Designing a minibinder against glycerophosphodiester phosphodiesterase

The target, glycerophosphodiester phosphodiesterase: MSVRTIAHRGAWGDPAAGGPVENTVEAVQAAIAAGADMVEIDVRLTADGAPMLLHDDTLERIWGREEPIEELTRAQVRKLPSVAGQRIPDLAEVVELADGAGAQLMVDLPREAAGPVAHEAIRKLGALDGALFAGQTKALRAHSASARIALSWYQLEEPTEELLAERAPEFFNPHYRLLHADLADRMHARGLRVSVWTVDHPRDMAAAYAQGADAITSNRIADLVQVAAAVPAATEPIT

The starting binder, 68 residues long: MREELEEIIRENPKELTKIMFKKFDENNGGQLDKEAIKELFEKVKKILPSLDDETIEEIVEILIEEFS

A model of the two together, with the target as the first chain:
Amino acid sequence: MSVRTIAHRGAWGDPAAGGPVENTVEAVQAAIAAGADMVEIDVRLTADGAPMLLHDDTLERIWGREEPIEELTRAQVRKLPSVAGQRIPDLAEVVELADGAGAQLMVDLPREAAGPVAHEAIRKLGALDGALFAGQTKALRAHSASARIALSWYQLEEPTEELLAERAPEFFNPHYRLLHADLADRMHARGLRVSVWTVDHPRDMAAAYAQGADAITSNRIADLVQVAAAVPAATEPIT
Amino acid sequence: MREELEEIIRENPKELTKIMFKKFDENNGGQLDKEAIKELFEKVKKILPSLDDETIEEIVEILIEEFS
């Protein structure tokens, strides 16, 4: 099945209004319920090497600690106060949830060190087929020839043929402002699919699909699912 | 409001995009710290010198959100 809609950090909202917190089991469940093809999560390592979900460089914005998660043990992270009953999950919890629901994950890697660790945790659960890795994926590729990779891209210059051969990605994954039809065509000609991030306005979502994006990552997953349903997939005839 | 600021950004797409990608790349794709945000503000102000500081701050916030 083609991936067209990706829920950025799950489907999250205002916790005071009962919304899920980003990068939690609750946000992943909400994204699956909203009909996302794939749920994007961010994985970092604790001081003792446990893969857990967090986007930011520190715990401060969401979890109230000034430290990076890399400076706390898993046990310390698990003792943090909840936010509206929600907590930082282990990667394994989210993988088991998604695999049990038949949903795919985009596993974003803010730092290289998390790649091999996340890969092995997912492999041990038998769930690699549903995992697409993004972000810092050089160490991951060195660790695993078979890992499914989205090459995250935010440079004005296109990736070199050498980089594409070394990384062997499934998706070219640029920031959406880099996308134009010629770029998408060149990547498709190399056998790559194209995903763009982070696109939150329906008009921009529709434009990205029209310019050749195969998949879109959004903070507005319900809107994205509606837009995607109205736009034919690039590999199928328009009817 | 927000739509008006997004329109200003669209009218200056080349230079603002270049600044954002350079700044984001200098931070290895990570979050911009306070020093990097201050530098971003000054670069945007040079491109849009007729706008007041409050408007420049709002534009910078929109640009940062798009790269988060």
């Amino acid at each position: 099945m083609s991936v067209r809609t990706i829920a950025h950090r799950g489907a999250w909202g205002d916790p005071a209004a009962g919304g899920p917190v980003e990068n939690t089991v609750e946000a992943v469940q909400a994204a699956i319920a909203a009909g996302a093809d794939m749920v994007e999560i961010d994985v970092r390592l604790t001081a003792d090497g446990a893969p857990m979900l967090l986007h930011d460089d520190t715990l401060e914005r969401i979890w109230g600690r000034e430290e990076p998660i890399e400076e706390l043990t898993r046990a310390q992270v698990r003792k943090l106060p909840s936010v509206a009953g929600q907590r930082i999950p282990d990667l394994a919890e989210v993988v088991e949830l998604a695999d049990g629901a038949g949903a795919q994950l985009m596993v974003d890697l803010p730092r290289e060190a998390a790649g091999p660790v996340a890969h092995e945790a997912i492999r041990k659960l038998g769930a690699l087929d549903g995992a697409l890795f993004a972000g810092q994926t050089k160490a991951l590729r060195a660790h695993s020839a078979s890992a499914r990779i989205a090459l995250s891209w935010y440079q004005l210059e296109e990736p070199t043929e050498e980089l594409l051969a070394e990384r062997a990605p499934e998706f070219f994954n640029p920031h959406y402002r880099l996308l134009h039809a010629d770029l998408a065509d060149r990547m498709h000609a190399r056998g790559l699919r194209v995903s763009v991030w982070t696109v939150d306005h329906p008009r921009d979502m529709a434009a990205a699909y029209a310019q050749g994006a195969d998949a879109i990552t959004s903070n507005r997953i319900a809107d994205l699912v509606q837009v995607a349903a109205a736009v034919p997939a690039a590999t199928e005839p328009i009817t | 409001m927000r739509e008006e600021l997004e329109e200003i950004i669209r009218e200056n797409p080349k230079e603002l995009t270049k600044i954002m990608f350079k700044k984001f790349d200098e931070n290895n794709g990570g979050q911009l710290d306070k020093e990097a945000i201050k530098e971003l503000f000054e670069k945007v102000k040079k491109i849009l010198p007729s706008l007041d500081d409050e408007t420049i701050e709002e534009i910078v916030e929109i640009l940062i959100e798009e790269f988060s």

The site on the target includes a largely hydrophobic patch (Y154, L156 and L178), the neighbouring H175, Y176 and R177, and a charged stretch from D200 to D204. Loops carrying H8, R9 and H55 to D57 add polar surface. At the start, binder F21 in helix 1 lies on the patch, while binder E66 and F67 in helix 3 meet target H175.

All structures and binding outcomes here are computed, and none has been measured. Each mutant is made from the best design so far and compared with it.

Is the E6Y+F21V+F67W mutant going to bind the target worse? No, it is predicted to bind far better. Binder E6 has no steady partner, whereas Y6 rests against target H201, which also gains hydrogen bonds from binder E3 and R10. W67 keeps the packing against target H175 and adds a hydrogen bond. V21 retains target L156 but gives up the phenylalanine's contacts with Y154, H175, R177 and L178. This comparison cannot divide the credit, and all three mutations are carried forward.

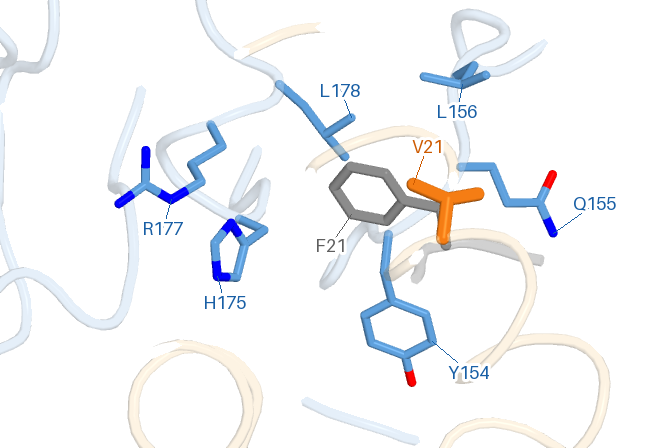
Binder F21V, old side chain in gray and new in orange, with target residues including Y154, L156 and L178 in blue. These views use one predicted model apiece and draw its polar contacts as dashes; the text follows the consensus of the predictions, so the two can differ.

What would you expect from applying E66H to the binder? Expect weaker binding. Histidine preserves the hydrogen bonds to target H175, Y176 and T198, but loses the glutamate's salt bridge to R177. That charge pairing probably matters, since new hydrogen bonds to R177 from binder N12, P13 and T17 do not rescue the mutant. E66 stays.

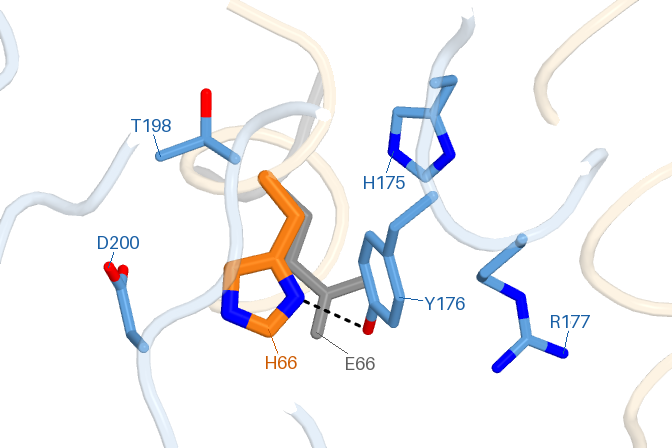
Binder E66H with target H175, Y176, R177, T198 and D200.

What is the expected outcome of I9V+K18R+E66Y? Binding is predicted to be greatly diminished. Beforehand, binder I9 and E66 both engage target R177, and binder K18 grazes target L156. The mutant cannot be placed reliably on the target, so its contacts are unknown. Losing the E66 salt bridge may contribute, but no single mutation can be blamed, and none is kept.

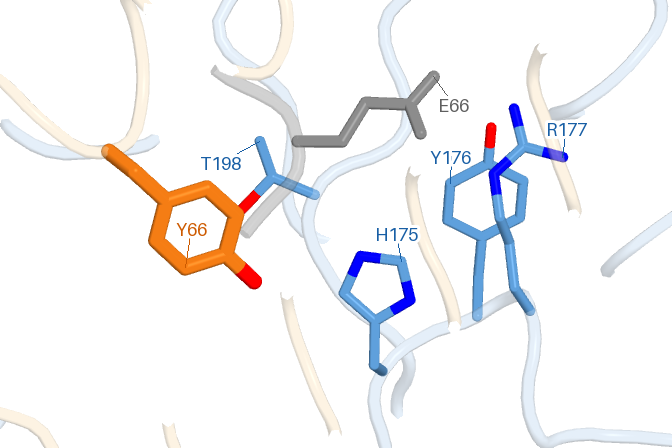
Binder E66Y, laid onto the earlier design's pose, with target H175, Y176, R177 and T198.

Does V21I weaken or strengthen binding? It weakens predicted binding. Both side chains lie against target L156, so the extra carbon finds no new partner, although binder G29 gains a backbone hydrogen bond to target Y154. The larger residue may fit less comfortably, but the contacts do not establish this. Valine is retained.

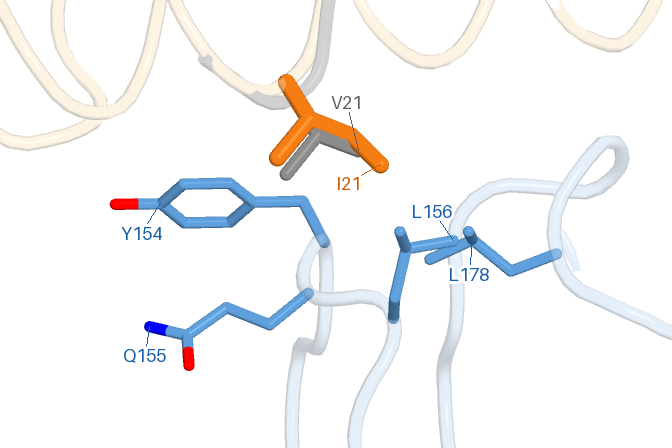
Binder V21I with target Y154, Q155, L156 and L178.

Would you agree that V21M binds better than the best design so far? Disagree; it is modelled as far worse. Methionine reaches target Q155 as well as L156. Meanwhile the backbone of binder S68 trades hydrogen bonds with target R9 and H55 for one with H8. A long, flexible side chain here may shift how the whole binder sits. V21 stays.

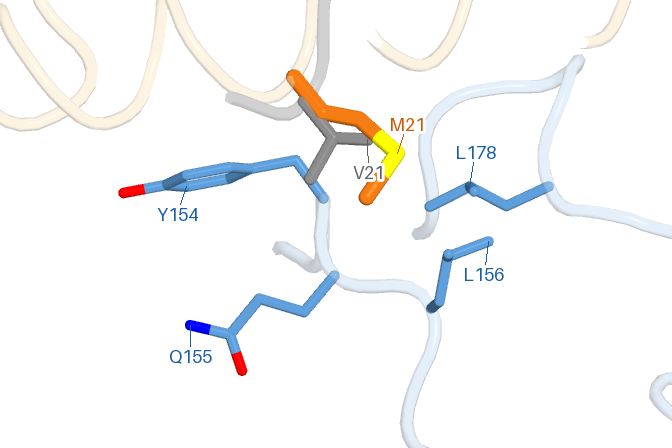
Binder V21M with target Y154, Q155, L156 and L178.

Is the I9F mutant going to bind worse? Yes, according to the prediction. Isoleucine and phenylalanine both pack against target R177. Aromatic rings can pair well with arginine, but no benefit appears here, and the contacts leave the decline unexplained. I9 is kept.

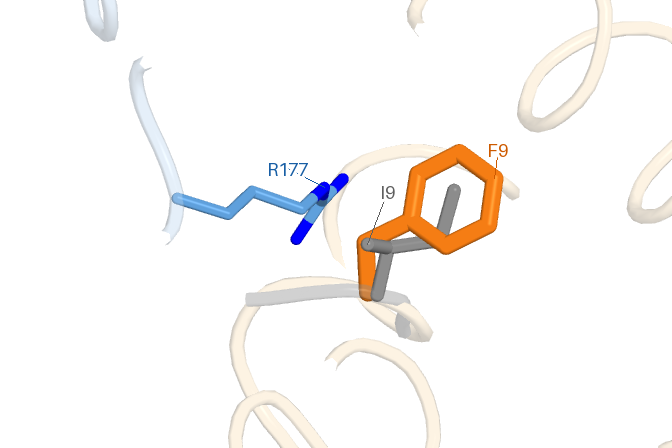
Binder I9F beside target R177.

What would you expect if the binder carried R10K? Weaker binding is the prediction. Lysine keeps the salt bridge to target D204 and remains near the like charge of R203, but loses the hydrogen bond to H201 and the packing against R203. Arginine's broad, flat guanidinium group apparently supplies more than charge, so binder R10 remains.

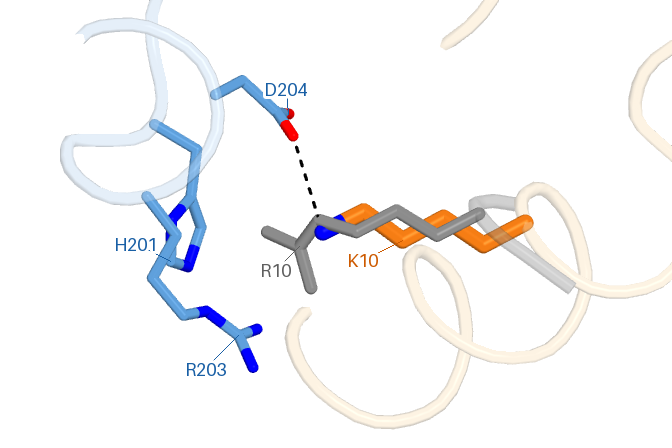
Binder R10K with target H201, R203 and D204.

What is the expected outcome of Q31A? Computed binding diminishes. From a binder loop, Q31 leans on target D56 and hydrogen bonds to the backbone of D57. Alanine only brushes D57, and its lack of reach and of an amide group probably accounts for the loss. Glutamine stays.

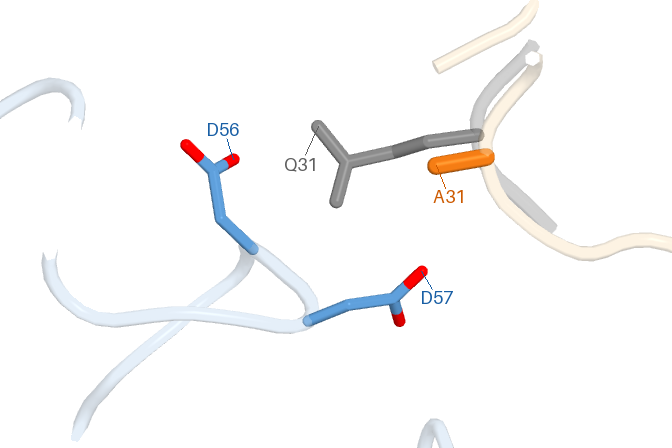
Binder Q31A with target D56 and D57.

Does M1S+I19V+V21L weaken or strengthen binding? It greatly weakens modelled binding. Binder positions 1 and 19 have no lasting target contact before or after. Leucine at 21 extends beyond target L156 to Y154 and L178, so touching more of the patch is no guarantee of improvement. Excess bulk would fit the V21I and V21M results, though the other mutations could affect the binder's own structure. All three are dropped.

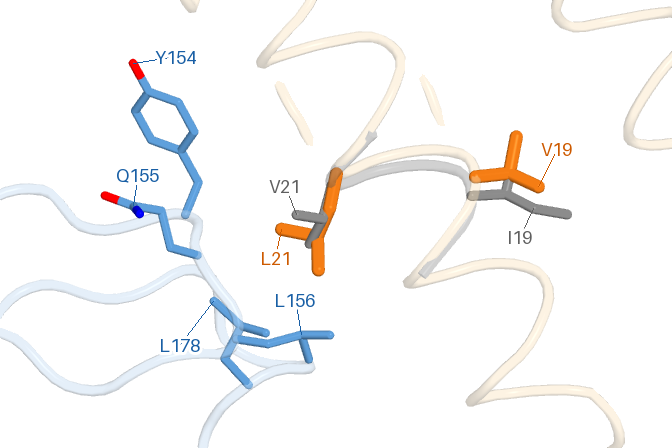
Binder V21L and I19V with target Y154, Q155, L156 and L178.

Would you agree that P13E binds better than the best design so far? Agree; it is predicted to bind better. Proline has no steady target contact, while glutamate forms a salt bridge with target R177, the arginine that binder E66 also engages. The added charge pairing is a plausible cause, and removing proline may also suit helix 1. Elsewhere, binder G29 gains a backbone hydrogen bond to target Y154. P13E is carried forward.

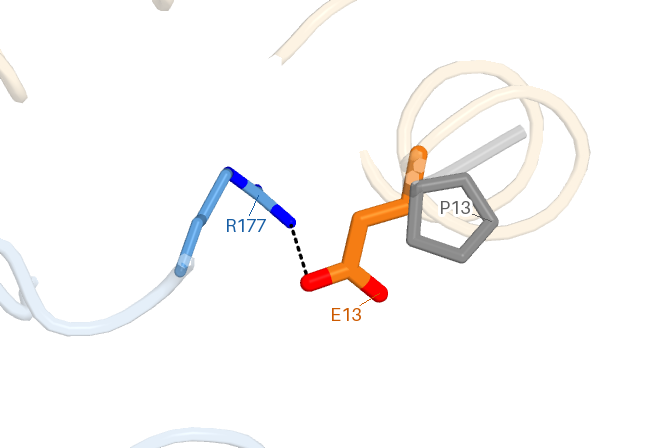
Binder P13E beside target R177.

Is the Y6E mutant going to bind worse? Yes, far worse in the prediction. Restoring the starting glutamate removes the packing against target H201, and binder E3 and R10 lose their hydrogen bonds to that histidine too. This reversal isolates position 6 and suggests that the tyrosine ring holds a small network of contacts in place. Y6 stays.

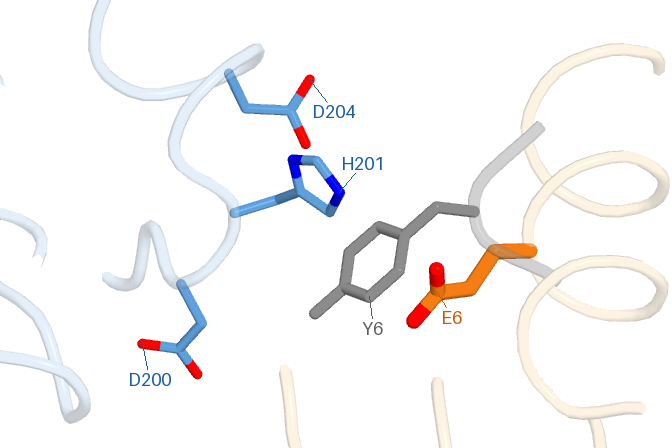
Binder Y6E with target D200, H201 and D204.

What would you expect from introducing F24K? Expect stronger binding, probably. Phenylalanine hardly reaches target Y154, whereas lysine packs against it. Lysine's flexible chain can lie along an aromatic ring and bring a positive charge near its face, which may explain the gain. Binder M1 also settles against target H201, and binder E13 against target R177. F24K joins the best design so far.

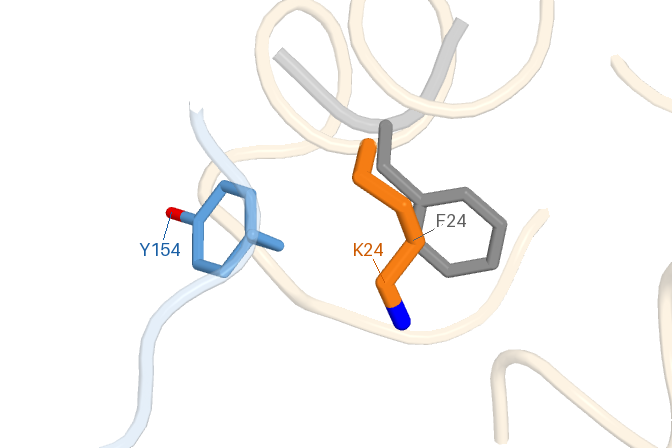
Binder F24K beside target Y154.

What is the expected outcome of T17Q? Predicted binding falls sharply. Threonine only skims target R177 and L178. Glutamine presses against target L156 and L178, while binder E13 loses its packing against target R177. A longer polar side chain may be poorly suited to those leucines, and may crowd the neighbouring charge pair. T17 is retained.

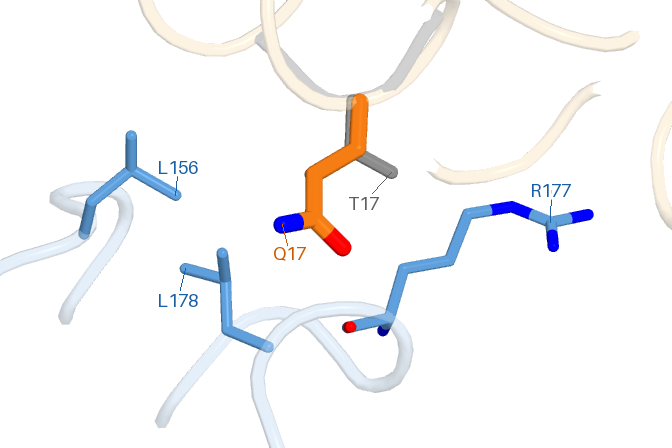
Binder T17Q with target L156, R177 and L178.

Does E7M weaken or strengthen binding? Neither; computed binding holds about steady. Methionine gives up the glutamate's salt bridge to target R203 and finds no stable partner, and binder M1 loses its packing against target H201. Both contacts appear dispensable, in the salt bridge's case perhaps because water competes for the charges. With no clear gain, E7 stays.

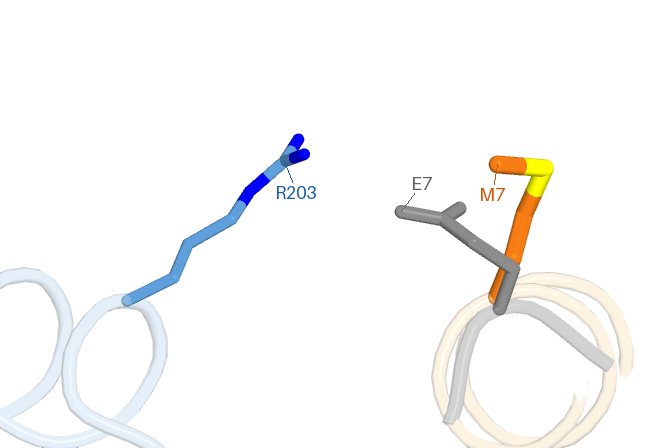
Binder E7M beside target R203.

Would you agree that S68A binds better than the best design so far? Disagree; the two are predicted to be about equal. The binder's terminal serine hydrogen bonds to target R9 and, through its backbone, to H8. Alanine makes only glancing contact with these and with target H55, W197 and T198, so those bonds seem to add little. S68 is kept.

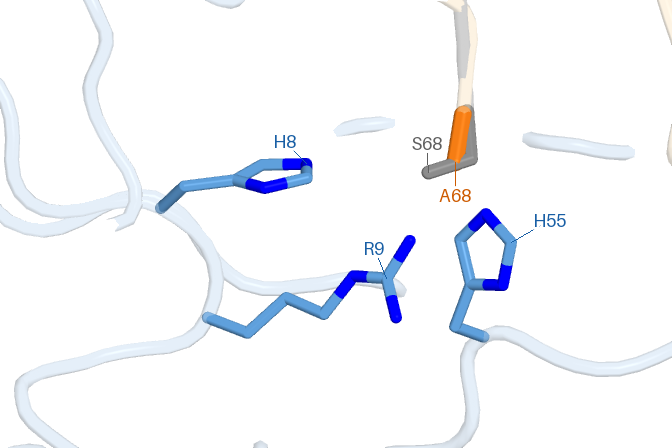
Binder S68A with target H8, R9 and H55.

Is the S68N mutant going to bind worse? No, it is expected to bind about equally well. Asparagine replaces the serine's contacts with a backbone hydrogen bond to target R9 and packing against H55. The chain end apparently tolerates several arrangements, and serine again stays.

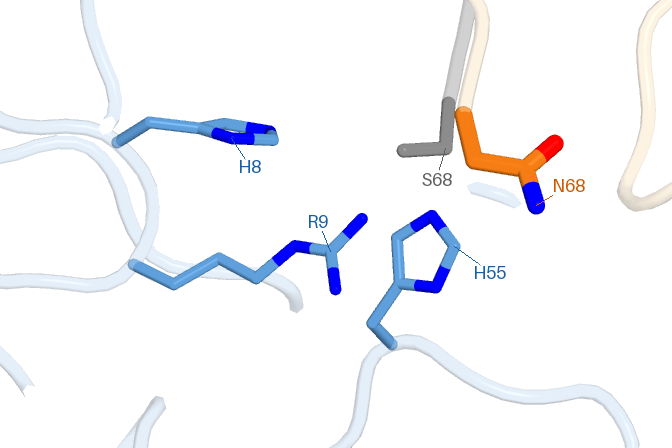
Binder S68N with target H8, R9 and H55.

The best design overall carries E6Y+P13E+F21V+F24K+F67W. Its interface is confidently modelled, and it is predicted to bind far better than the starting design.

Its sequence is: MREELYEIIRENEKELTKIMVKKKDENNGGQLDKEAIKELFEKVKKILPSLDDETIEEIVEILIEEWS

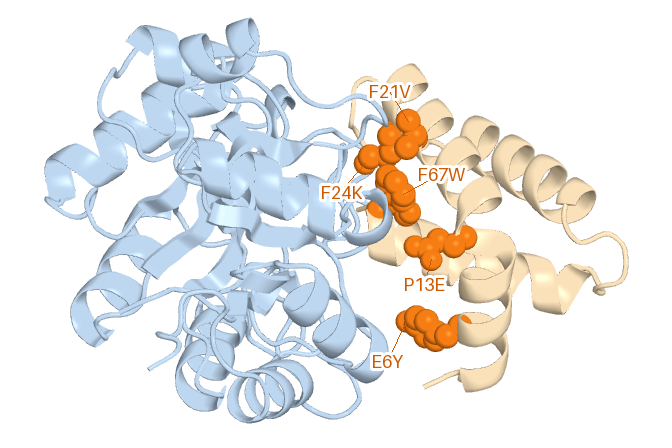
The final complex, with the target in pale blue, the binder in pale orange and side chains that differ from the start as orange spheres.

Against this target, the predictions favor a binder with tyrosine at 6 resting on target H201, supported by arginine at 10 reaching target H201, R203 and D204. They favor glutamates at binder positions 13 and 66 to pair with target R177, and isoleucine over phenylalanine at 9. Lysine at binder 24 suits target Y154, and glutamine at binder 31 suits target D56 and D57. Tryptophan at binder 67 engages target H175, though its contribution is never tested alone. Binder positions 7 and 68 tolerate the replacements tried.

The changes to avoid, by these predictions, are removing the ring at binder position 6, the acid at 66 or the amide at 31, and adding bulk opposite target L156 and L178. There the binder fares best with compact side chains, threonine at 17 and valine at 21, even when larger ones touch more of the target.